The target is a bacterial phage P1-related protein.

Target sequence: MECKWLPELIPCTNWAEFSTYEQLIYSIFKRDFIDSCPSFESKPVNIRREPKVDNREQAFFHVTSREYKAGEERMPDNKRCERIKWIRAFIEHYDCDPCLCESCEGIKVWEEPKGNNHRILLYFEEEDYVVVLERRDRYVLLITAYYVDYSHTKKNLLKRYNQYNKTRRT

Starting minibinder: QEKLIEFLKEQLKFLEKRAGHSEEFKKFEKAFEPAIKTNDKRSLRFLFNILKQLIEELKEEGYLQ

Predicted structure:
């Protein structure tokens, strides 16, 4: 089952030359978040720029790479990289109408407190992908995006979503 | 970096016996020597993460501990 708004994957065809592929997916990230920016709830979506590595913004590495241990270098993640077009698409289609796709329940959207701010999660359960935003006074900040590799993580996300909806309805 | 390459070589030999027919492992195997030759840090890090994920998949399927 595929949603019509969901962009194509951008596969890495030569794993031995990841740097060439990384330049390609960076050009897509730049188009989507630097040369233009999406809106979320009528506010612009900004990215964390510093610190830069090889003249590329911090946010780019957060959405393409994983950190397995705090303080260790992030590792490029194939499934995150392939989905580079999905981040902006999630922001633009978070309120998609599930009535138009009988086997798709749309993107699950909720908020959680994080320190003095609120994090917004855009979770597409059918495709195991999450975009995380944070509310700021005059804009929304892109925090990260990741593929959901494990069933435990999926179960945890669903519990948090369901708890949020129950609290709001009571 | 030399420690990362040595680790990858050891894991490659170990996994060849247990997962040699996997299409993902075959793709990894073909990329390994060219990546060493170019000595590209980002490519080696990318391959390391692919290998780590393959190991976790094999553990969940019961082929490894």
């Amino acid at each position: 089952m595929e949603c019509k708004w969901l962009p194509e994957l951008i596969p890495c065809t030569n794993w031995a030359e990841f740097s060439t592929y990384e330049q390609l997916i960076y050009s897509i990230f730049k188009r989507d978040f630097i040369d233009s920016c999406p809106s979320f709830e009528s506010k612009p979506v900004n990215i964390r720029r510093e610190p830069k590595v090889d003249n590329r913004e911090q946010a780019f590495f957060h959405v393409t790479s994983r950190e397995y241990k705090a303080g260790e270098e992030r590792m490029p993640d194939n499934k995150r990289c392939e989905r580079i077009k999905w981040i902006r698409a999630f922001i633009e289609h978070y309120d998609c109408d599930p009535c138009l796709c009988e086997s798709c329940e749309g993107i699950k959207v909720w908020e959680e407190p994080k320190g003095n701010n609120h994090r917004i999660l855009l979770y597409f359960e059918e495709e195991d992908y999450v975009v995380v935003l944070e509310r700021r006074d005059r804009y929304v900040l892109l925090i990260t995006a990741y593929y959901v590799d494990y069933s435990h993580t999926k179960k945890n996300l669903l519990k948090r979503y369901n708890q949020y909806n129950k609290t709001r309805r009571t | 970096q030399e420690k990362l390459i040595e680790f990858l070589k050891e894991q490659l030999k170990f996994l060849e016996k247990r997962a040699g027919h996997s299409e993902e492992f075959k793709k990894f195997e073909k990329a390994f020597e060219p990546a060493i030759k170019t000595n590209d840090k980002r490519s080696l890090r990318f391959l390391f993460n692919i290998l780590k994920q393959l190991i976790e998949e094999l553990k969940e399927e019961g082929y490894l501990q």

All structures and binding outcomes here are computed predictions, not laboratory measurements.

Q: Round 1 changes the binder's P to E at position 34, in helix 2. What happens?

A: Predicted affinity is higher, and this becomes the running best. Proline only grazes target A16, whereas glutamate rests against it, despite the like charge of target E17 nearby. Binder A31, A35 and D40 lose contacts while F48 and N49 gain some. Removing proline may let the helix form more regularly.

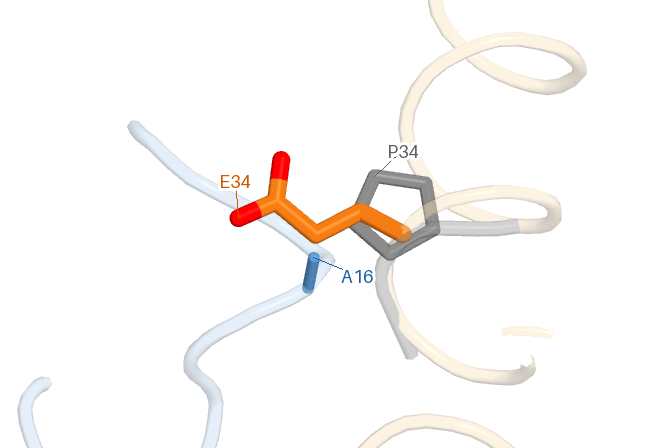
P to E at position 34 beside target A16, with the old side chain gray, the new one orange and the target blue. The close-ups each come from a single predicted structure, whose polar contacts are dashed; the text follows the consensus of the predictions, so the two can differ.

Q: How does K to F at position 27, in helix 2, fare in round 2?

A: It scores far below the running best. Both side chains lie against target W15, so the contacts leave the drop unexplained. A flexible, positive side chain may suit that ring better.

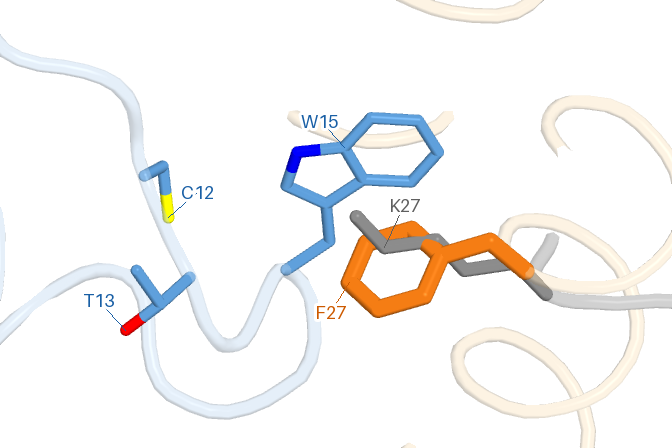
K to F at position 27, with target C12, T13 and W15.

Q: What follows from S to V at position 43, in helix 3, in round 3?

A: Predicted affinity is much lower. Serine hydrogen-bonds to the backbone of target A16 and F18, which valine's side chain cannot do. That is a plausible cause, though the variant cannot be placed reliably on the target.

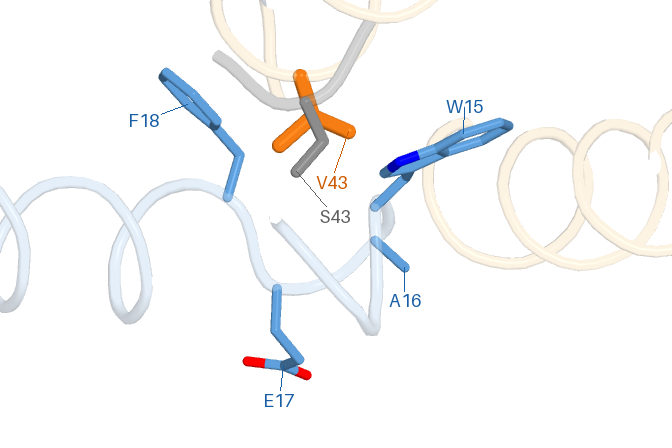
S to V at position 43, with target W15, A16, E17 and F18.

Q: Round 4 tries L to F at position 47, also in helix 3. What is the result?

A: The design falls far below the running best. Leucine sits against target W15, and with phenylalanine no dependable binding arrangement emerges. The rigid ring may be too bulky here.

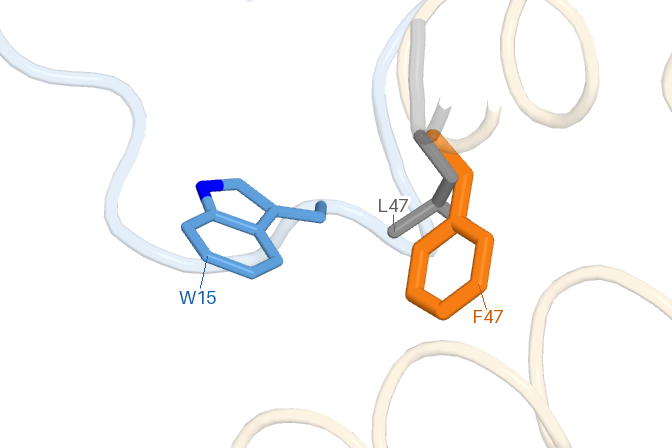
L to F at position 47, with target W15.

Q: What does K to M at position 52, in helix 3, do in round 5?

A: It scores above the running best and is kept. Both residues lean on target Y68, and binder N49 gains contact with target P76. Shedding a charge at the interface may be what helps.

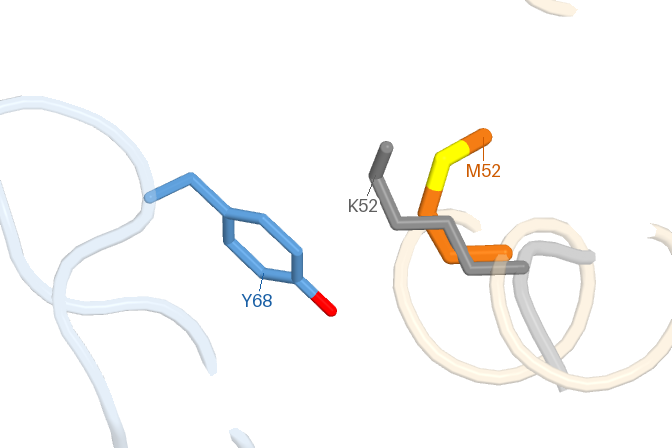
K to M at position 52, with target Y68.

Q: Round 6 changes R to K at position 18, in helix 1. How does it compare?

A: Predicted affinity is about the same, so arginine stays. Neither residue touches the target consistently.

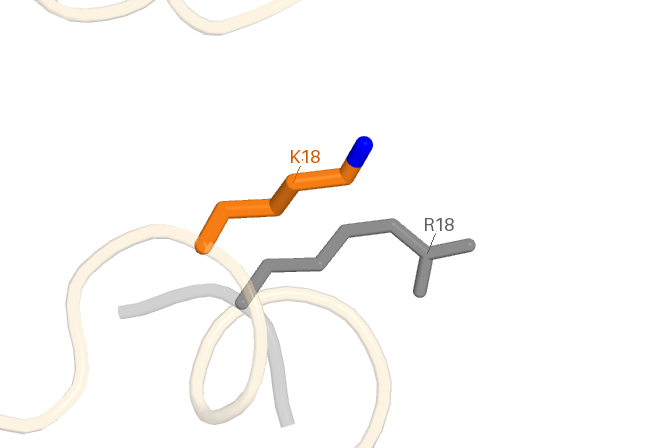
R to K at position 18.

Q: Round 7 combines K to R at position 27, N to S at position 49 and M to L at position 52. What comes of it?

A: Predicted affinity is higher, and all three changes carry forward. Arginine stays against target W15 and adds hydrogen bonds to the backbone of target C12 and T13. Serine, in helix 3, keeps asparagine's contacts with target D77 and N78 but gives up Y68 and P76. Leucine takes methionine's place against target Y68. Elsewhere, binder L4 reaches target M75, and binder Q53 hydrogen-bonds to target N78. No single change can be credited.

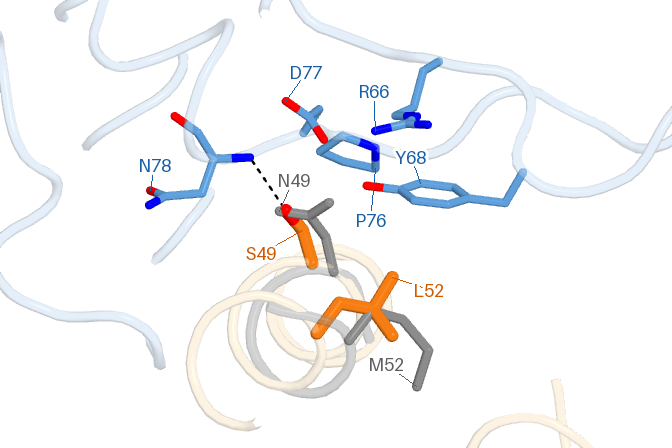
N to S at position 49 and M to L at position 52, with target R66, Y68, P76, D77 and N78.

Q: Where does F to L at position 48, in helix 3, leave the design in round 8?

A: It scores below the running best. Leucine still meets target Y68 and M75, but binder L4 leaves M75, and salt bridges from binder R42 to target D54 and binder R45 to target E73 disappear. New backbone hydrogen bonds apparently do not compensate. The broad aromatic ring may help seat the helix.

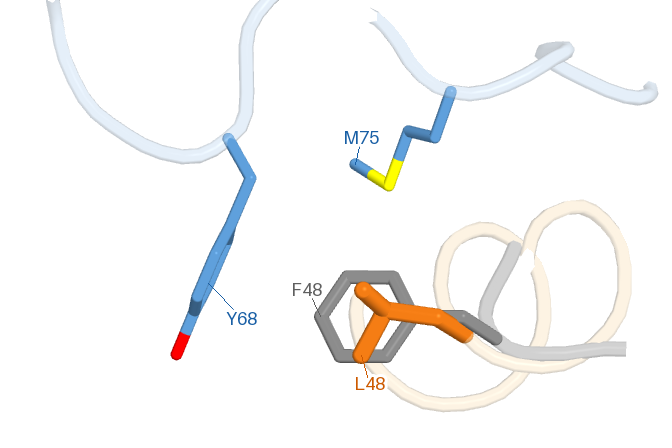
F to L at position 48, with target Y68 and M75.

Q: Round 9 makes A to D at position 31, E to Q at position 34 and F to L at position 46. What is their effect?

A: Predicted affinity is lower, and none is kept. In helix 2, aspartate adds a hydrogen bond to the backbone of target W15, and glutamine bonds to target N14 and E17. In helix 3, leucine loses phenylalanine's reach to target C12 and Y21. Poorer filling of this largely aromatic patch could be responsible, but the changes are not tested separately.

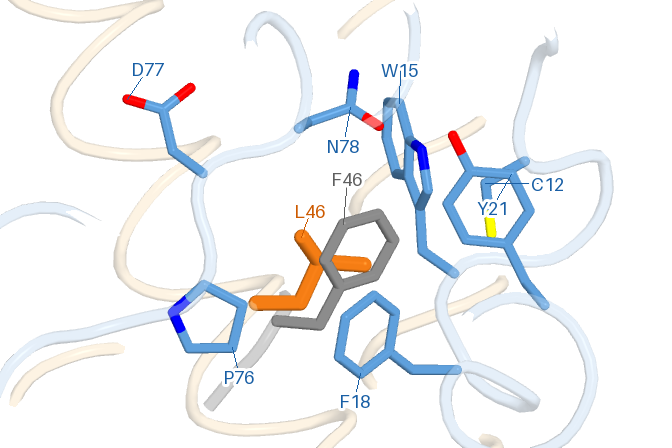
F to L at position 46, with target residues including C12, W15, F18 and Y21.

Q: How do R to K at position 42 and Q to N at position 53, both in helix 3, fare in round 10?

A: The pair scores above the running best and replaces it. Lysine keeps the salt bridges to target E22 and D54, still near the positive target R56. Asparagine keeps the hydrogen bond to target N78 and the contact with target K79. Shorter side chains may fit more neatly, but the unchanged contacts offer no explanation.

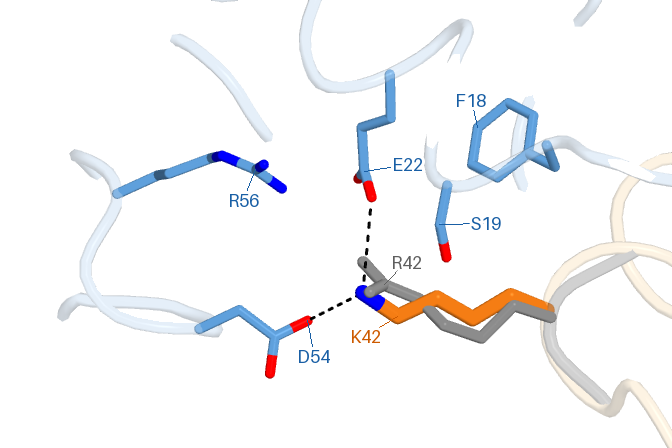
R to K at position 42, with target F18, S19, E22, D54 and R56.

Q: What happens with L to N at position 52 in round 11?

A: It scores about level, so leucine remains. Asparagine hardly reaches target Y68, suggesting that close packing here matters less than being rid of the original lysine.

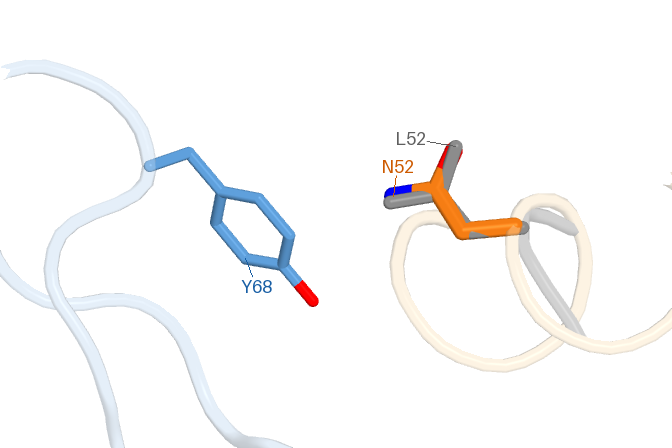
L to N at position 52, with target Y68.

Q: Round 12 pairs R to K at position 18 with F to Y at position 48. What results?

A: Predicted affinity is essentially unchanged, and neither is adopted. Position 18 still has no lasting contact, while tyrosine covers target Y68 and M75 as phenylalanine does. Binder S49 gains a hydrogen bond to target Y68 without evident benefit.

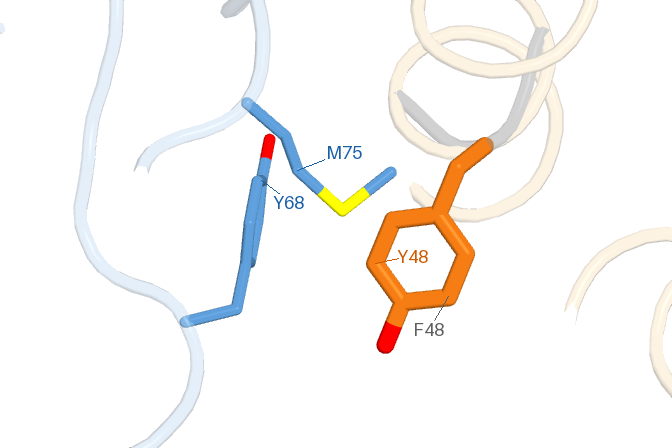
F to Y at position 48, with target Y68 and M75.

Q: And F to Y at position 48 alone, in round 13?

A: It roughly ties with the running best, which stands. Contacts with target Y68 and M75 persist. Set beside the leucine result, this suggests that the ring matters and the hydroxyl is merely tolerated.

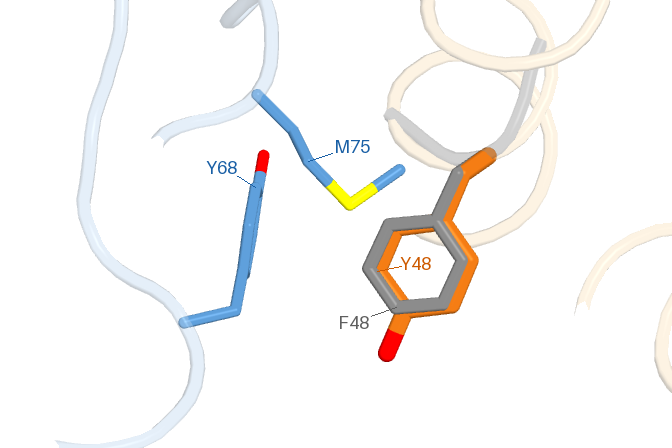
F to Y at position 48, beside target Y68 and M75.

Q: Round 14 changes K to R at position 37, in helix 2. How does it score?

A: About level, so lysine stays. The charge is preserved, and neither side chain holds a contact with the target.

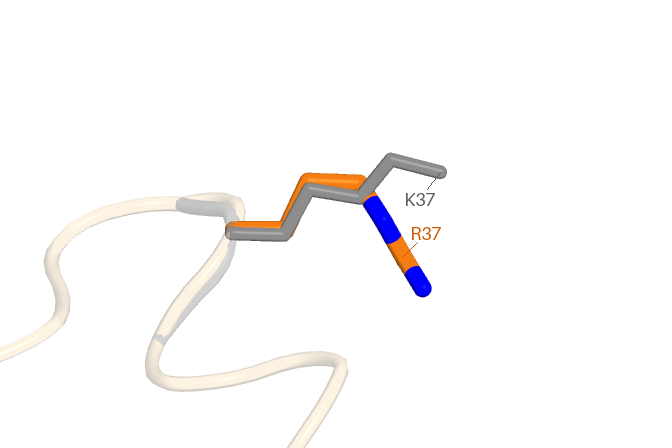
K to R at position 37.

Q: What do E to K at position 6 and F to Y at position 48 bring in round 15?

A: Predicted affinity hardly moves, and the running best holds. Tyrosine again meets target Y68 and M75, and the charge reversal falls at a helix 1 position with no regular target partner.

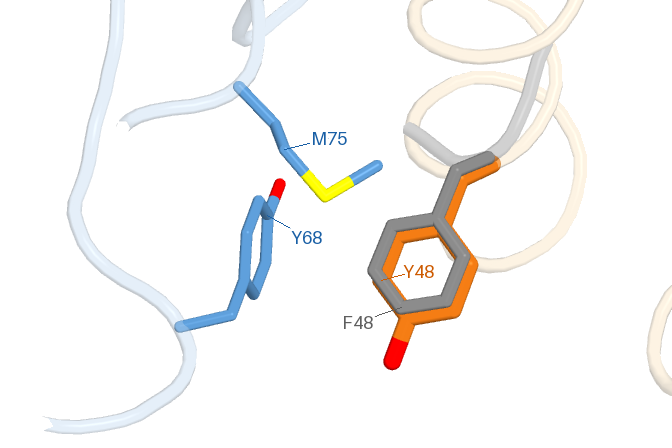
Target Y68 and M75 around F to Y at position 48.

Q: Round 16 joins E to V at position 24, in helix 2, with F to Y at position 48. What is the outcome?

A: The design scores on a par with the running best and is set aside. Tyrosine keeps the usual contacts, while valine nearly loses glutamate's contact with target W15, which therefore seems dispensable.

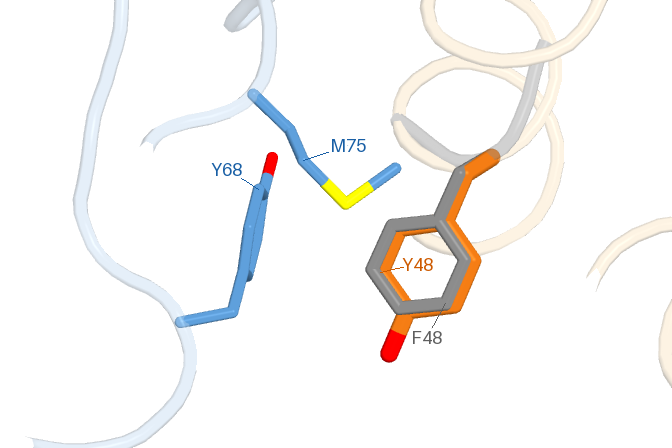
F to Y at position 48, next to target Y68 and M75.

Q: How does K to E at position 3, in helix 1, fare in round 17?

A: Predicted affinity is similar, and lysine is retained. Neither residue steadily engages the target, which probably explains why either charge serves.

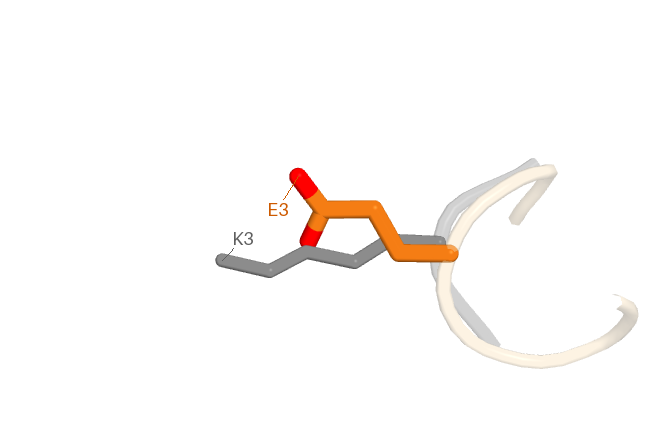
K to E at position 3.

Q: Round 18 tries K to T at position 42. What follows?

A: It scores about the same and is not kept. Threonine trades the salt bridges with target E22 and D54 for a hydrogen bond to target S19, and avoids the like charge of target R56. These effects may cancel.

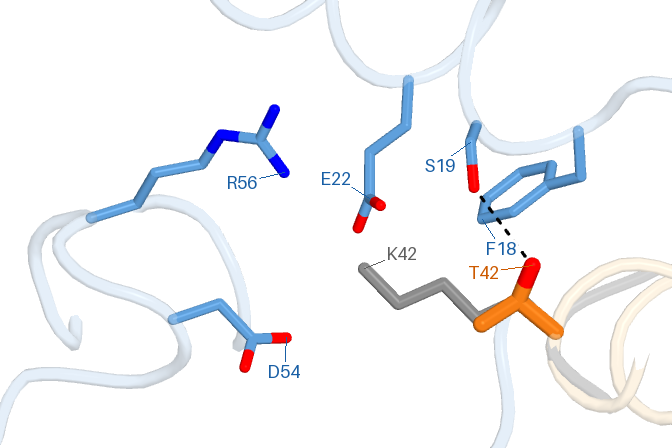
K to T at position 42, with target F18, S19, E22, D54 and R56.

Q: What does L to M at position 47 do in round 19?

A: Predicted affinity stays level, so leucine remains. Methionine only brushes target W15, and binder F46 loses that contact while binder F28 gains it. A flexible chain may be accommodated where phenylalanine is not.

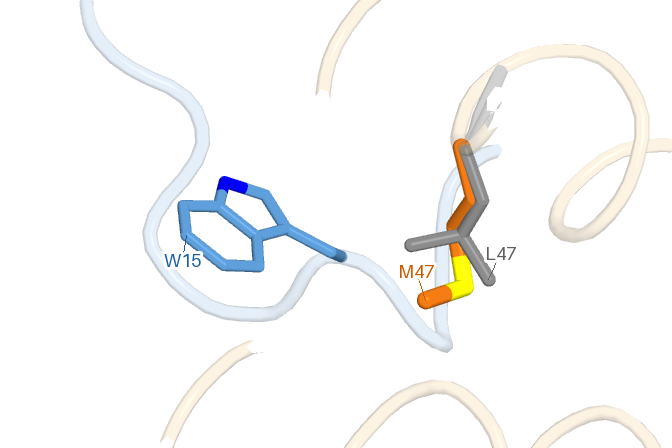
L to M at position 47, with target W15.

The overall best design comes from round 10 and scores far above the start: QEKLIEFLKEQLKFLEKRAGHSEEFKRFEKAFEEAIKTNDKKSLRFLFSILLNLIEELKEEGYLQ

It carries K to R at position 27, P to E at position 34, R to K at position 42, N to S at position 49, K to L at position 52 and Q to N at position 53. Its interface is predicted with confidence.

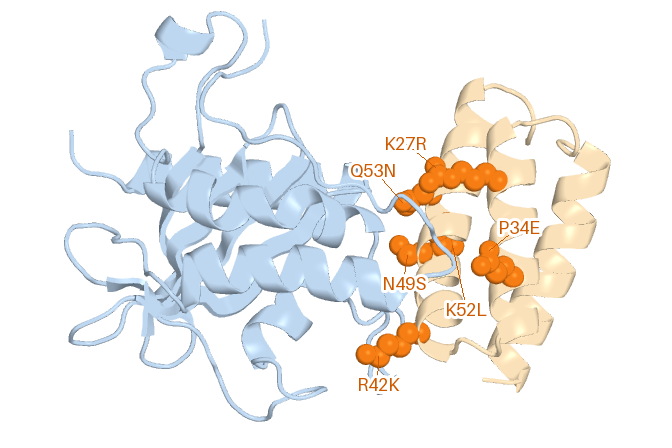
The final complex, with the target pale blue, the binder pale orange and side chains that differ from the start as orange spheres.

The predictions favor a binder whose helix 3 carries most of the interface, with helix 2 helping to cover target W15 and A16. On that side, they favor a small hydrogen-bonding serine at binder position 43, leucine or methionine at 47, a long positive side chain at 27, glutamate over proline at 34 and probably phenylalanine at 46. Against target Y68 and M75, they favor an aromatic ring at binder position 48, with an uncharged residue at 52 beside Y68. Short polar residues at binder positions 49 and 53 bond to target N78, though neither is tested alone. Binder position 42 accepts lysine or threonine, and the changes tried away from the interface make little difference.

The predictions weigh most heavily against phenylalanine at binder position 27 or 47 and valine at 43, and also against leucine at 48.